The surface this nanobody covered was mostly helical, a mix of hydrophobic and polar side chains with a short loop alongside. It belonged to the phage tail assembly chaperone protein, TAC, from Eubacteriales, and the sequence here may be just one domain of it.

The target sequence was: MSSIDFNLREKKYLTITLNNEKKTTIMVLSPSKKVMNKLVRIKDLIGNESKDISEDEQINLLYETCSIVMSRNKGGITIEKELLEEIFDIDDVQFFLNKYMEFVGSRIKGKN

The starting nanobody was: EVQLVESGGGLVQAGGSLRLSCVASGIFFVPLHEAWYRQPPGNERDWVATILLTSPKYADSVKGRFTVSRDNAKNTLYLQMNSLEPEDTATYYCWDRGENIWGQGTLVTVSS

Co-folded model of the target and the binder:
């Protein structure tokens, strides 16, 4: 009898260390299809003047997305949006999301 | 590695208009906090405009004449320059604050 345990599959992750007092370190996994779809939709909404979404709503959505992405990690640790609102400025948000997308894109090398 | 490439510069008569583009290339997803700077011949690099999400700010010398905008789906930052004056002659650079990267510049020459 054979079995497959998807938890044992070799997976790549992005290791990050947060700038909170504990210096929380997590190994963030690649996005599920559901998370990836959210990332694509947020890119369309953020920074587009023709969308009826306020700047405050855009900022809130960005922090929420960082929380969702980071909370998909090897240790199963929830990274609360409120924590990120306390420790990240908007440049940290952009830096994380860009590095995460670089990590995702490196798994699909040769995208030209 | 993300790279920024400016284009759209050229020679234009006073009173004319130009639209500059700054395209992010490579694996990249969400530019949130970006700016335009310019360097007049023989001078230091001066701030022109900043955009955070959809909220622009402008130097007094260009307010009302220049408009910054972004199309995040195309990873492109724009600078619409109207009512150009000879004093606007400079090499124009885009800067992404989140990644702290600069483009190579595009030359704008305004003749009287």
């Amino acid at each position: 009898m054979s079995s497959i345990d998807f938890n044992l599959r070799e997976k790549k992750y992005l290791t990050i260390t947060l700038n909170n007092e504990k210096k929380t370190t997590i190994m963030v996994l690649s996005p599920s299809k559901k998370v990836m779809n959210k990332l694509v939709r947020i890119k369309d909404l953020i920074g587009n003047e023709s969308k009826d979404i306020s700047e405050d709503e855009q900022i809130n959505l960005l922090y929420e997305t960082c929380s969702i992405v980071m909370s998909r990690n090897k240790g199963g640790i929830t990274i609360e949006k409120e924590l990120l609102e306390e420790i990240f400025d908007i440049d940290d948000v952009q830096f994380f999301l860009n590095k995460y997308m670089e990590f995702v894109g490196s798994r699909i090398k040769g995208k030209n | 590695e993300v790279q920024l490439v400016e284009s759209g510069g050229g020679l234009v008569q006073a009173g004319g208009s130009l639209r500059l583009s700054c395209v992010a290339s490579g694996i990249f997803f969400v530019p949130l906090h970006e700016a335009w700077y310019r360097q007049p011949p023989g001078n230091e690099r001066d701030w022109v405009a900043t955009i955070l999400l959809t909220s622009p700010k402008y130097a007094d010398s260009v307010k009302g004449r220049f408009t910054v905008s972004r199309d995040n789906a195309k990873n492109t930052l724009y600078l619409q320059m109207n009512s150009l004056e000879p004093e606007d002659t400079a090499t124009y650079y885009c800067w992404d604050r989140g990644e702290n990267i600069w483009g190579q510049g595009t030359l704008v020459t305004v003749s009287s």

Every structure and every effect described here came from computation, and none from experiment. Residues were numbered sequentially along each chain, without an antibody numbering scheme.

At the start, the binder's CDR1 made backbone hydrogen bonds to target Lys43, Gln94 and Asn98. CDR2 lay against target Glu55, Ile59 and Ile90, while CDR3 reached Asp91, Gln94 and Asn98. Each mutant was built on, and compared with, the best design so far, called the template.

The first mutant, L32N+L53Y, ranked far lower than the start. In the binder, Leu32 of CDR1 had rested on target Leu62, Ile90 and Gln94, and Leu53 of CDR2 on Glu55 and Ile59. The mutant could not be placed reliably. Perhaps a polar amide, a bulky ring or both suited this largely hydrophobic patch poorly.

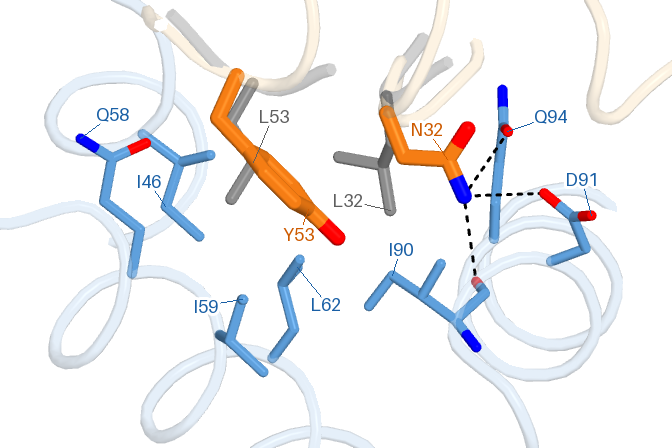
L32N+L53Y is shown near target Ile59, Leu62, Ile90 and Gln94, with old side chains gray, new ones orange and target residues blue. In every panel, a dashed line is a polar contact in that particular model; the text goes by what most predictions agree on, which may be fewer bonds.

F29T+V30E, in CDR1, was expected to reduce affinity sharply. Binder Phe29 and Val30 had made backbone hydrogen bonds to target Lys43 and Asn98, respectively, and no trustworthy binding mode emerged without them. Losing an aromatic ring or bringing a charge near nonpolar side chains could have unsettled the loop.

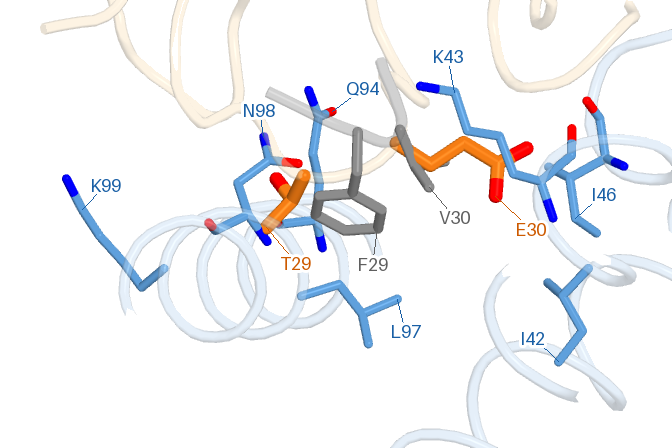
F29T+V30E is laid onto the template's pose, beside target Lys43, Leu97 and Asn98.

For V30L+R97Y, the predicted effect was positive. Binder Leu30 kept the backbone bond to target Asn98 and added packing against Ile42, Lys43 and Ile46, while its neighbor Phe29 gained target Leu39 and Ile42. In CDR3, Tyr97 only grazed target Asp91, where arginine had formed a salt bridge. The fuller CDR1 packing plausibly outweighed that loss, and this mutant became the template.

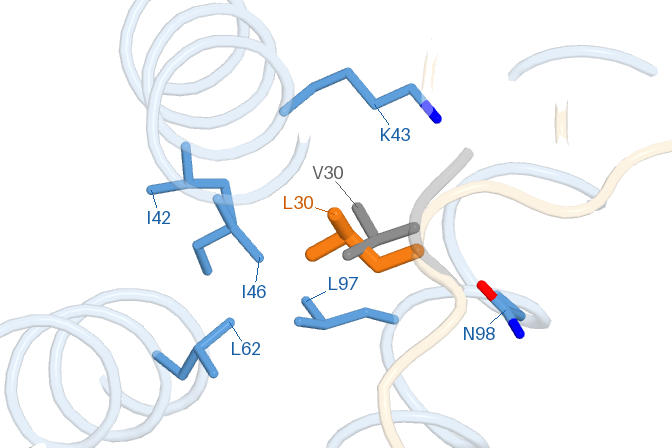
V30L is shown among target Ile42, Lys43, Ile46 and Asn98.

P31D+L53N was expected to hurt badly. Binder Pro31 had only skimmed target Lys43 and Gln94, whereas Leu53 had leaned on Glu55 and Ile59. The mutant's position on the target was uncertain, so the cost of two more polar side chains was only a possible explanation.

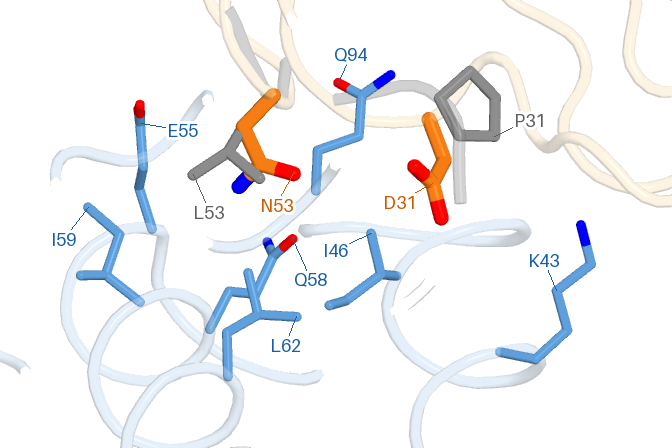
P31D+L53N is superimposed on the template's pose, near target Lys43, Glu55, Ile59 and Gln94.

T54R+E99L ranked about level with the template. In CDR2, where threonine had made little contact, Arg54 bonded to the backbone of target Leu45 and Asn48 and lay against Glu49. In CDR3, Leu99 gave up glutamate's hydrogen bond to target Asn98 and its salt bridge to Lys99. Binder Leu32 also lost its backbone bond to target Gln94. Gains and losses may have cancelled, and neither substitution was kept.

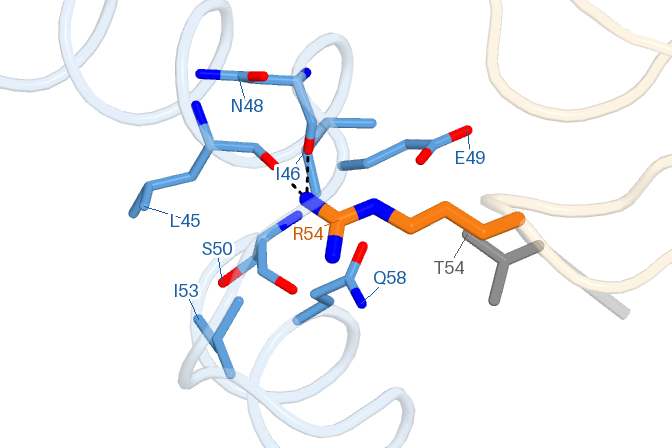
T54R appears with target Leu45, Asn48 and Glu49.

With L30V+P31K, predicted affinity hardly moved. Binder Val30 traded contacts with target Ile42, Lys43 and Ile46 for Gln94 and Leu97, keeping its backbone bond to Asn98. Binder Lys31, like proline, scarcely met the target. The template stayed, though the result cautioned against treating its Leu30 as essential.

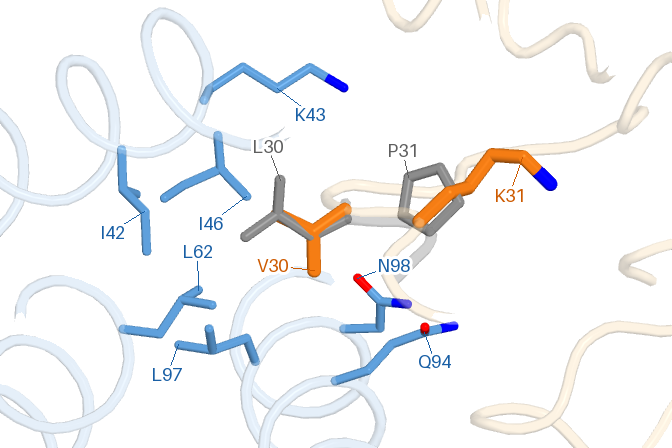
L30V+P31K is drawn with target Ile42, Ile46, Gln94 and Leu97.

The predicted effect of L30I+Y97L was negative. Binder Ile30 touched target Leu97 in place of Ile42, Lys43 and Ile46, and the binder's framework Asn72 lost a backbone bond to Lys43. The new CDR3 leucine, like tyrosine, merely brushed target Asp91. Since valine had shifted similarly in a neutral mutant, the packing at position 30 did not explain the decline by itself.

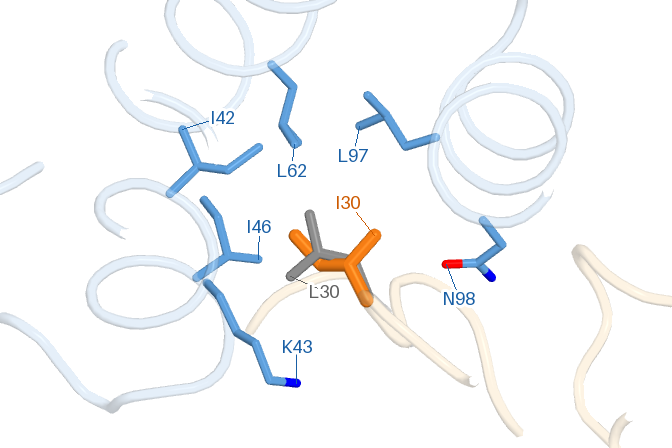
L30I is shown beside target Ile42, Lys43, Ile46 and Leu97.

P31M+E99L was expected to enhance affinity. This time binder Leu99 settled against target Phe95 and Lys99, replacing glutamate's polar bonds with nonpolar contact. Binder Met31 hardly reached the target, but nearby Phe28 gained target Lys43 and Met101, and Leu30 gained a backbone bond to Gln94, as some other CDR1 contacts faded. Removing proline may have let the loop adjust. Both substitutions entered the template.

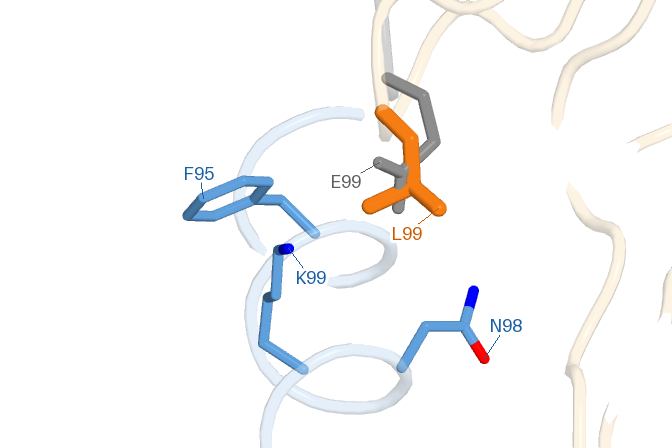
E99L is shown with target Phe95, Asn98 and Lys99.

L53M+G98A ranked higher than that template. Binder Met53 kept leucine's contacts with target Glu55 and Ile59 and extended to Gln58, Leu62 and Ile90, as a longer, flexible side chain can. In CDR3, Ala98 packed against target Asp91 and Gln94, where glycine had offered a backbone bond to Gln94. Either could have improved the fit, and both were carried forward.

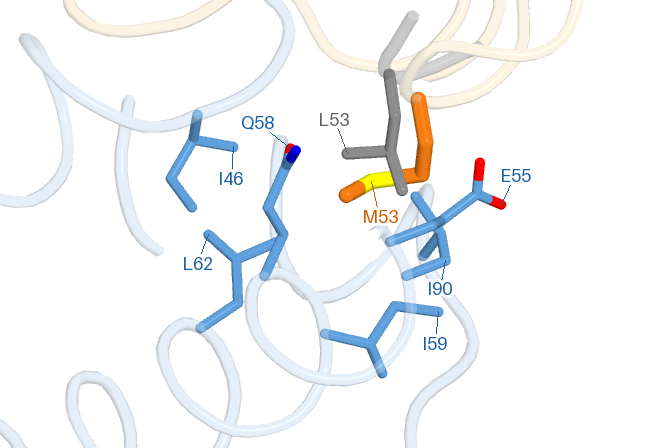
L53M appears among target Glu55, Gln58, Ile59, Leu62 and Ile90.

M31P+A98G, which restored two starting residues, had a strongly negative predicted effect. Binder Gly98 regained its backbone bond to target Gln94 but lost alanine's packing. Pro31 made little contact, yet its binder neighbors suffered: Phe29 left target Ile42, Leu32 lost its backbone bond to Gln94, and His33 stopped packing against Asp91. The substituted positions may have mattered partly through loop shape.

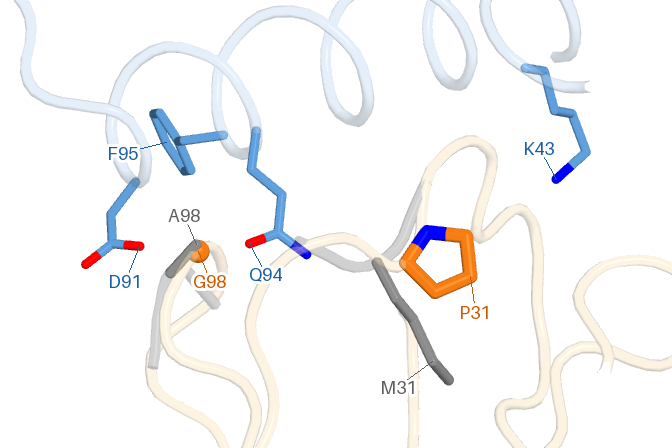
M31P+A98G is drawn near target Lys43, Asp91 and Gln94.

I27V+L32A was expected neither to help nor to hurt. Binder Val27 lost isoleucine's contact with target Gly105. Binder Ala32 no longer reached target Leu62 or Ile90, but kept its packing and backbone bond to Gln94. Both CDR1 positions apparently tolerated a smaller nonpolar side chain, and the template was unchanged.

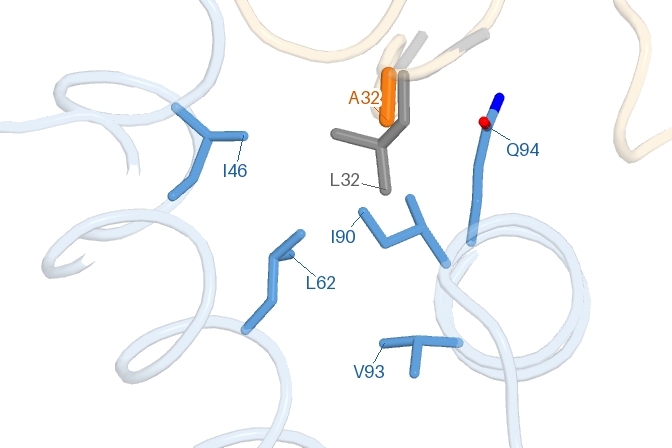
L32A is shown with target Leu62, Ile90 and Gln94.

F28V+T54L ranked lower. Binder position 28 made only glancing contact with either side chain. Binder Thr54 had touched target Gly47 and bonded to Glu55, and leucine spread across Gly47, Asn48, Glu49 and Glu55, a polar stretch that may offer it little reward. Elsewhere, binder Ile27 left target Gly105, and Glu34 lost its bond to Gln94.

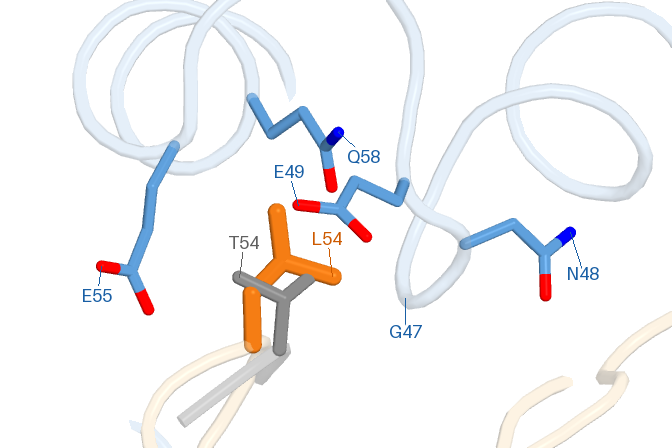
T54L appears alongside target Gly47, Asn48, Glu49 and Glu55.

A large drop in affinity was predicted for F29W+L32Y. Binder Phe29 had nestled among target Leu39, Ile42, Lys43, Leu97, Asn98 and Met101, and tryptophan lost the packing against Ile42, Leu97 and Asn98. Binder Tyr32 added target Ile46, but His33 and Glu34 lost hydrogen bonds to target Gln94, and Leu52 left target Ile90. The larger rings may have pushed their neighbors out of place.

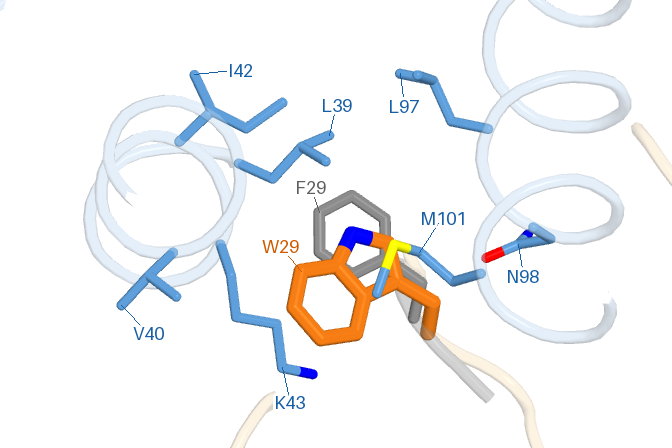
F29W is shown among target Leu39, Ile42, Lys43, Leu97 and Met101.

F29T+E34N was expected to hurt. Binder Thr29 retained a backbone bond to target Lys43 but none of phenylalanine's broad packing. Binder Asn34, shorter than glutamate, no longer bonded to target Gln94. Both side chains seemed too small to reach their partners, and either could have contributed.

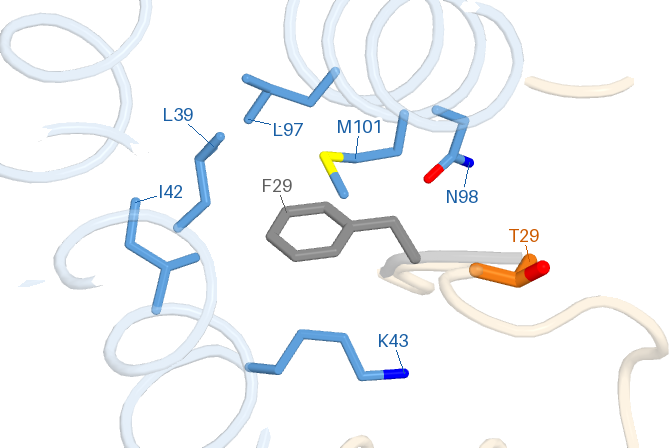
F29T is drawn with target Leu39, Ile42, Lys43 and Met101.

For S55G+Y97F, the predicted effect was negative. Glycine removed the hydrogen bond from binder Ser55 to target Glu55, while binder Phe97 lay more firmly against target Asp91 than tyrosine had. Binder Phe29 also lost its packing against target Leu39, Ile42 and Lys43. New contacts elsewhere, including binder Val2 with target Glu102, apparently did not compensate.

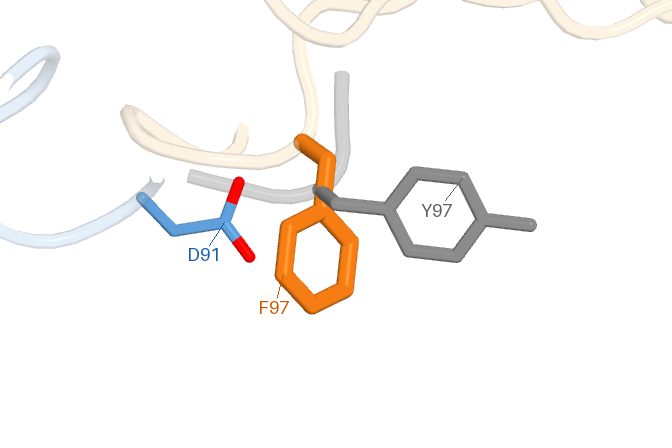
Y97F is shown next to target Asp91.

H33N+A98R ranked far lower than the template. Binder His33 had hydrogen-bonded to target Asp91 and, through its backbone, to Gln94, and asparagine scarcely reached either. Binder Arg98 gained target Phe95 and a salt bridge to Asp92 but gave up alanine's contact with Gln94, to which binder Leu32 and Glu34 also lost their bonds. A new charge pair was seemingly a poor exchange for that network.

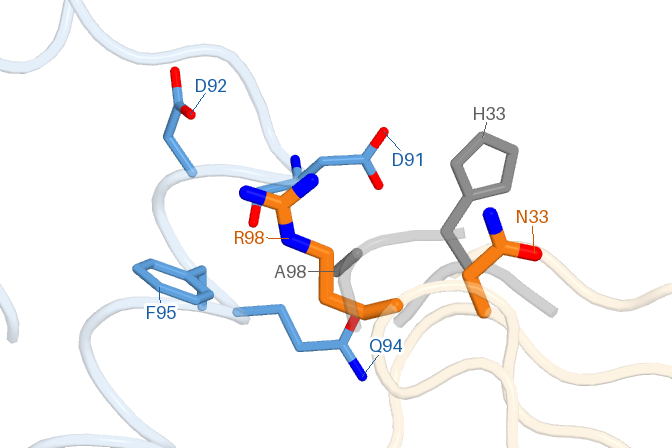
H33N+A98R appears with target Asp91, Asp92, Gln94 and Phe95.

E34Q+Y97H was expected to leave affinity much the same. Binder Gln34 preserved the hydrogen bond to target Gln94, suggesting that reach mattered more than charge there. Binder His97 packed against and bonded to target Asp91, which tyrosine had only grazed, but the pair brought no net gain and was not adopted.

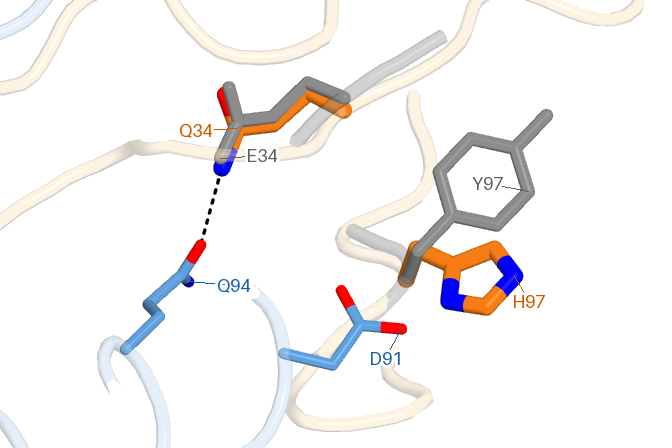
E34Q+Y97H is shown beside target Asp91 and Gln94.

The best design overall therefore carried V30L+P31M+L53M+R97Y+G98A+E99L. It ranked far higher than the start, and its interface was predicted with confidence.

Its sequence was: EVQLVESGGGLVQAGGSLRLSCVASGIFFLMLHEAWYRQPPGNERDWVATILMTSPKYADSVKGRFTVSRDNAKNTLYLQMNSLEPEDTATYYCWDYALNIWGQGTLVTVSS

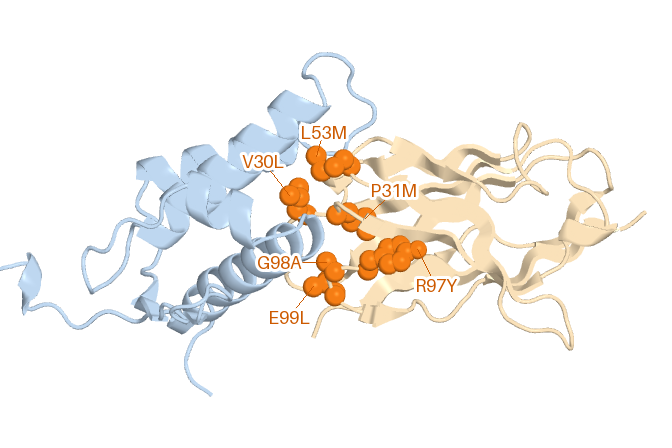
The whole final complex is shown with the target pale blue, the binder pale orange and the side chains that differ from the start as orange spheres.

So what did this target want from a binder? Because substitutions came in pairs, the preferences at single positions remained inferences. The predictions favored nonpolar side chains of fitting size against the helices: binder Phe29 among target Leu39, Ile42, Leu97 and Met101, binder Leu30 beside target Ile46, and binder Met53 across target Ile59, Leu62 and Ile90. They also favored designs with methionine over proline at binder position 31, a compact alanine at 98 and leucine at 99.

Around that packing, the predictions favored a polar network. Target Gln94 took hydrogen bonds from the CDR1 backbone, from binder Asp96 and from glutamate or glutamine at binder position 34. Binder His33 paired with target Asp91, and binder Thr54 and Ser55 with target Glu55. Neither starting position 97 nor 99 of the binder needed to stay charged. The changes to avoid, by these predictions, were polar replacements for the nonpolar residues at binder positions 29, 30, 32 and 53, larger rings at 29, 32 or 53, and combinations that broke several bonds to target Gln94 at once.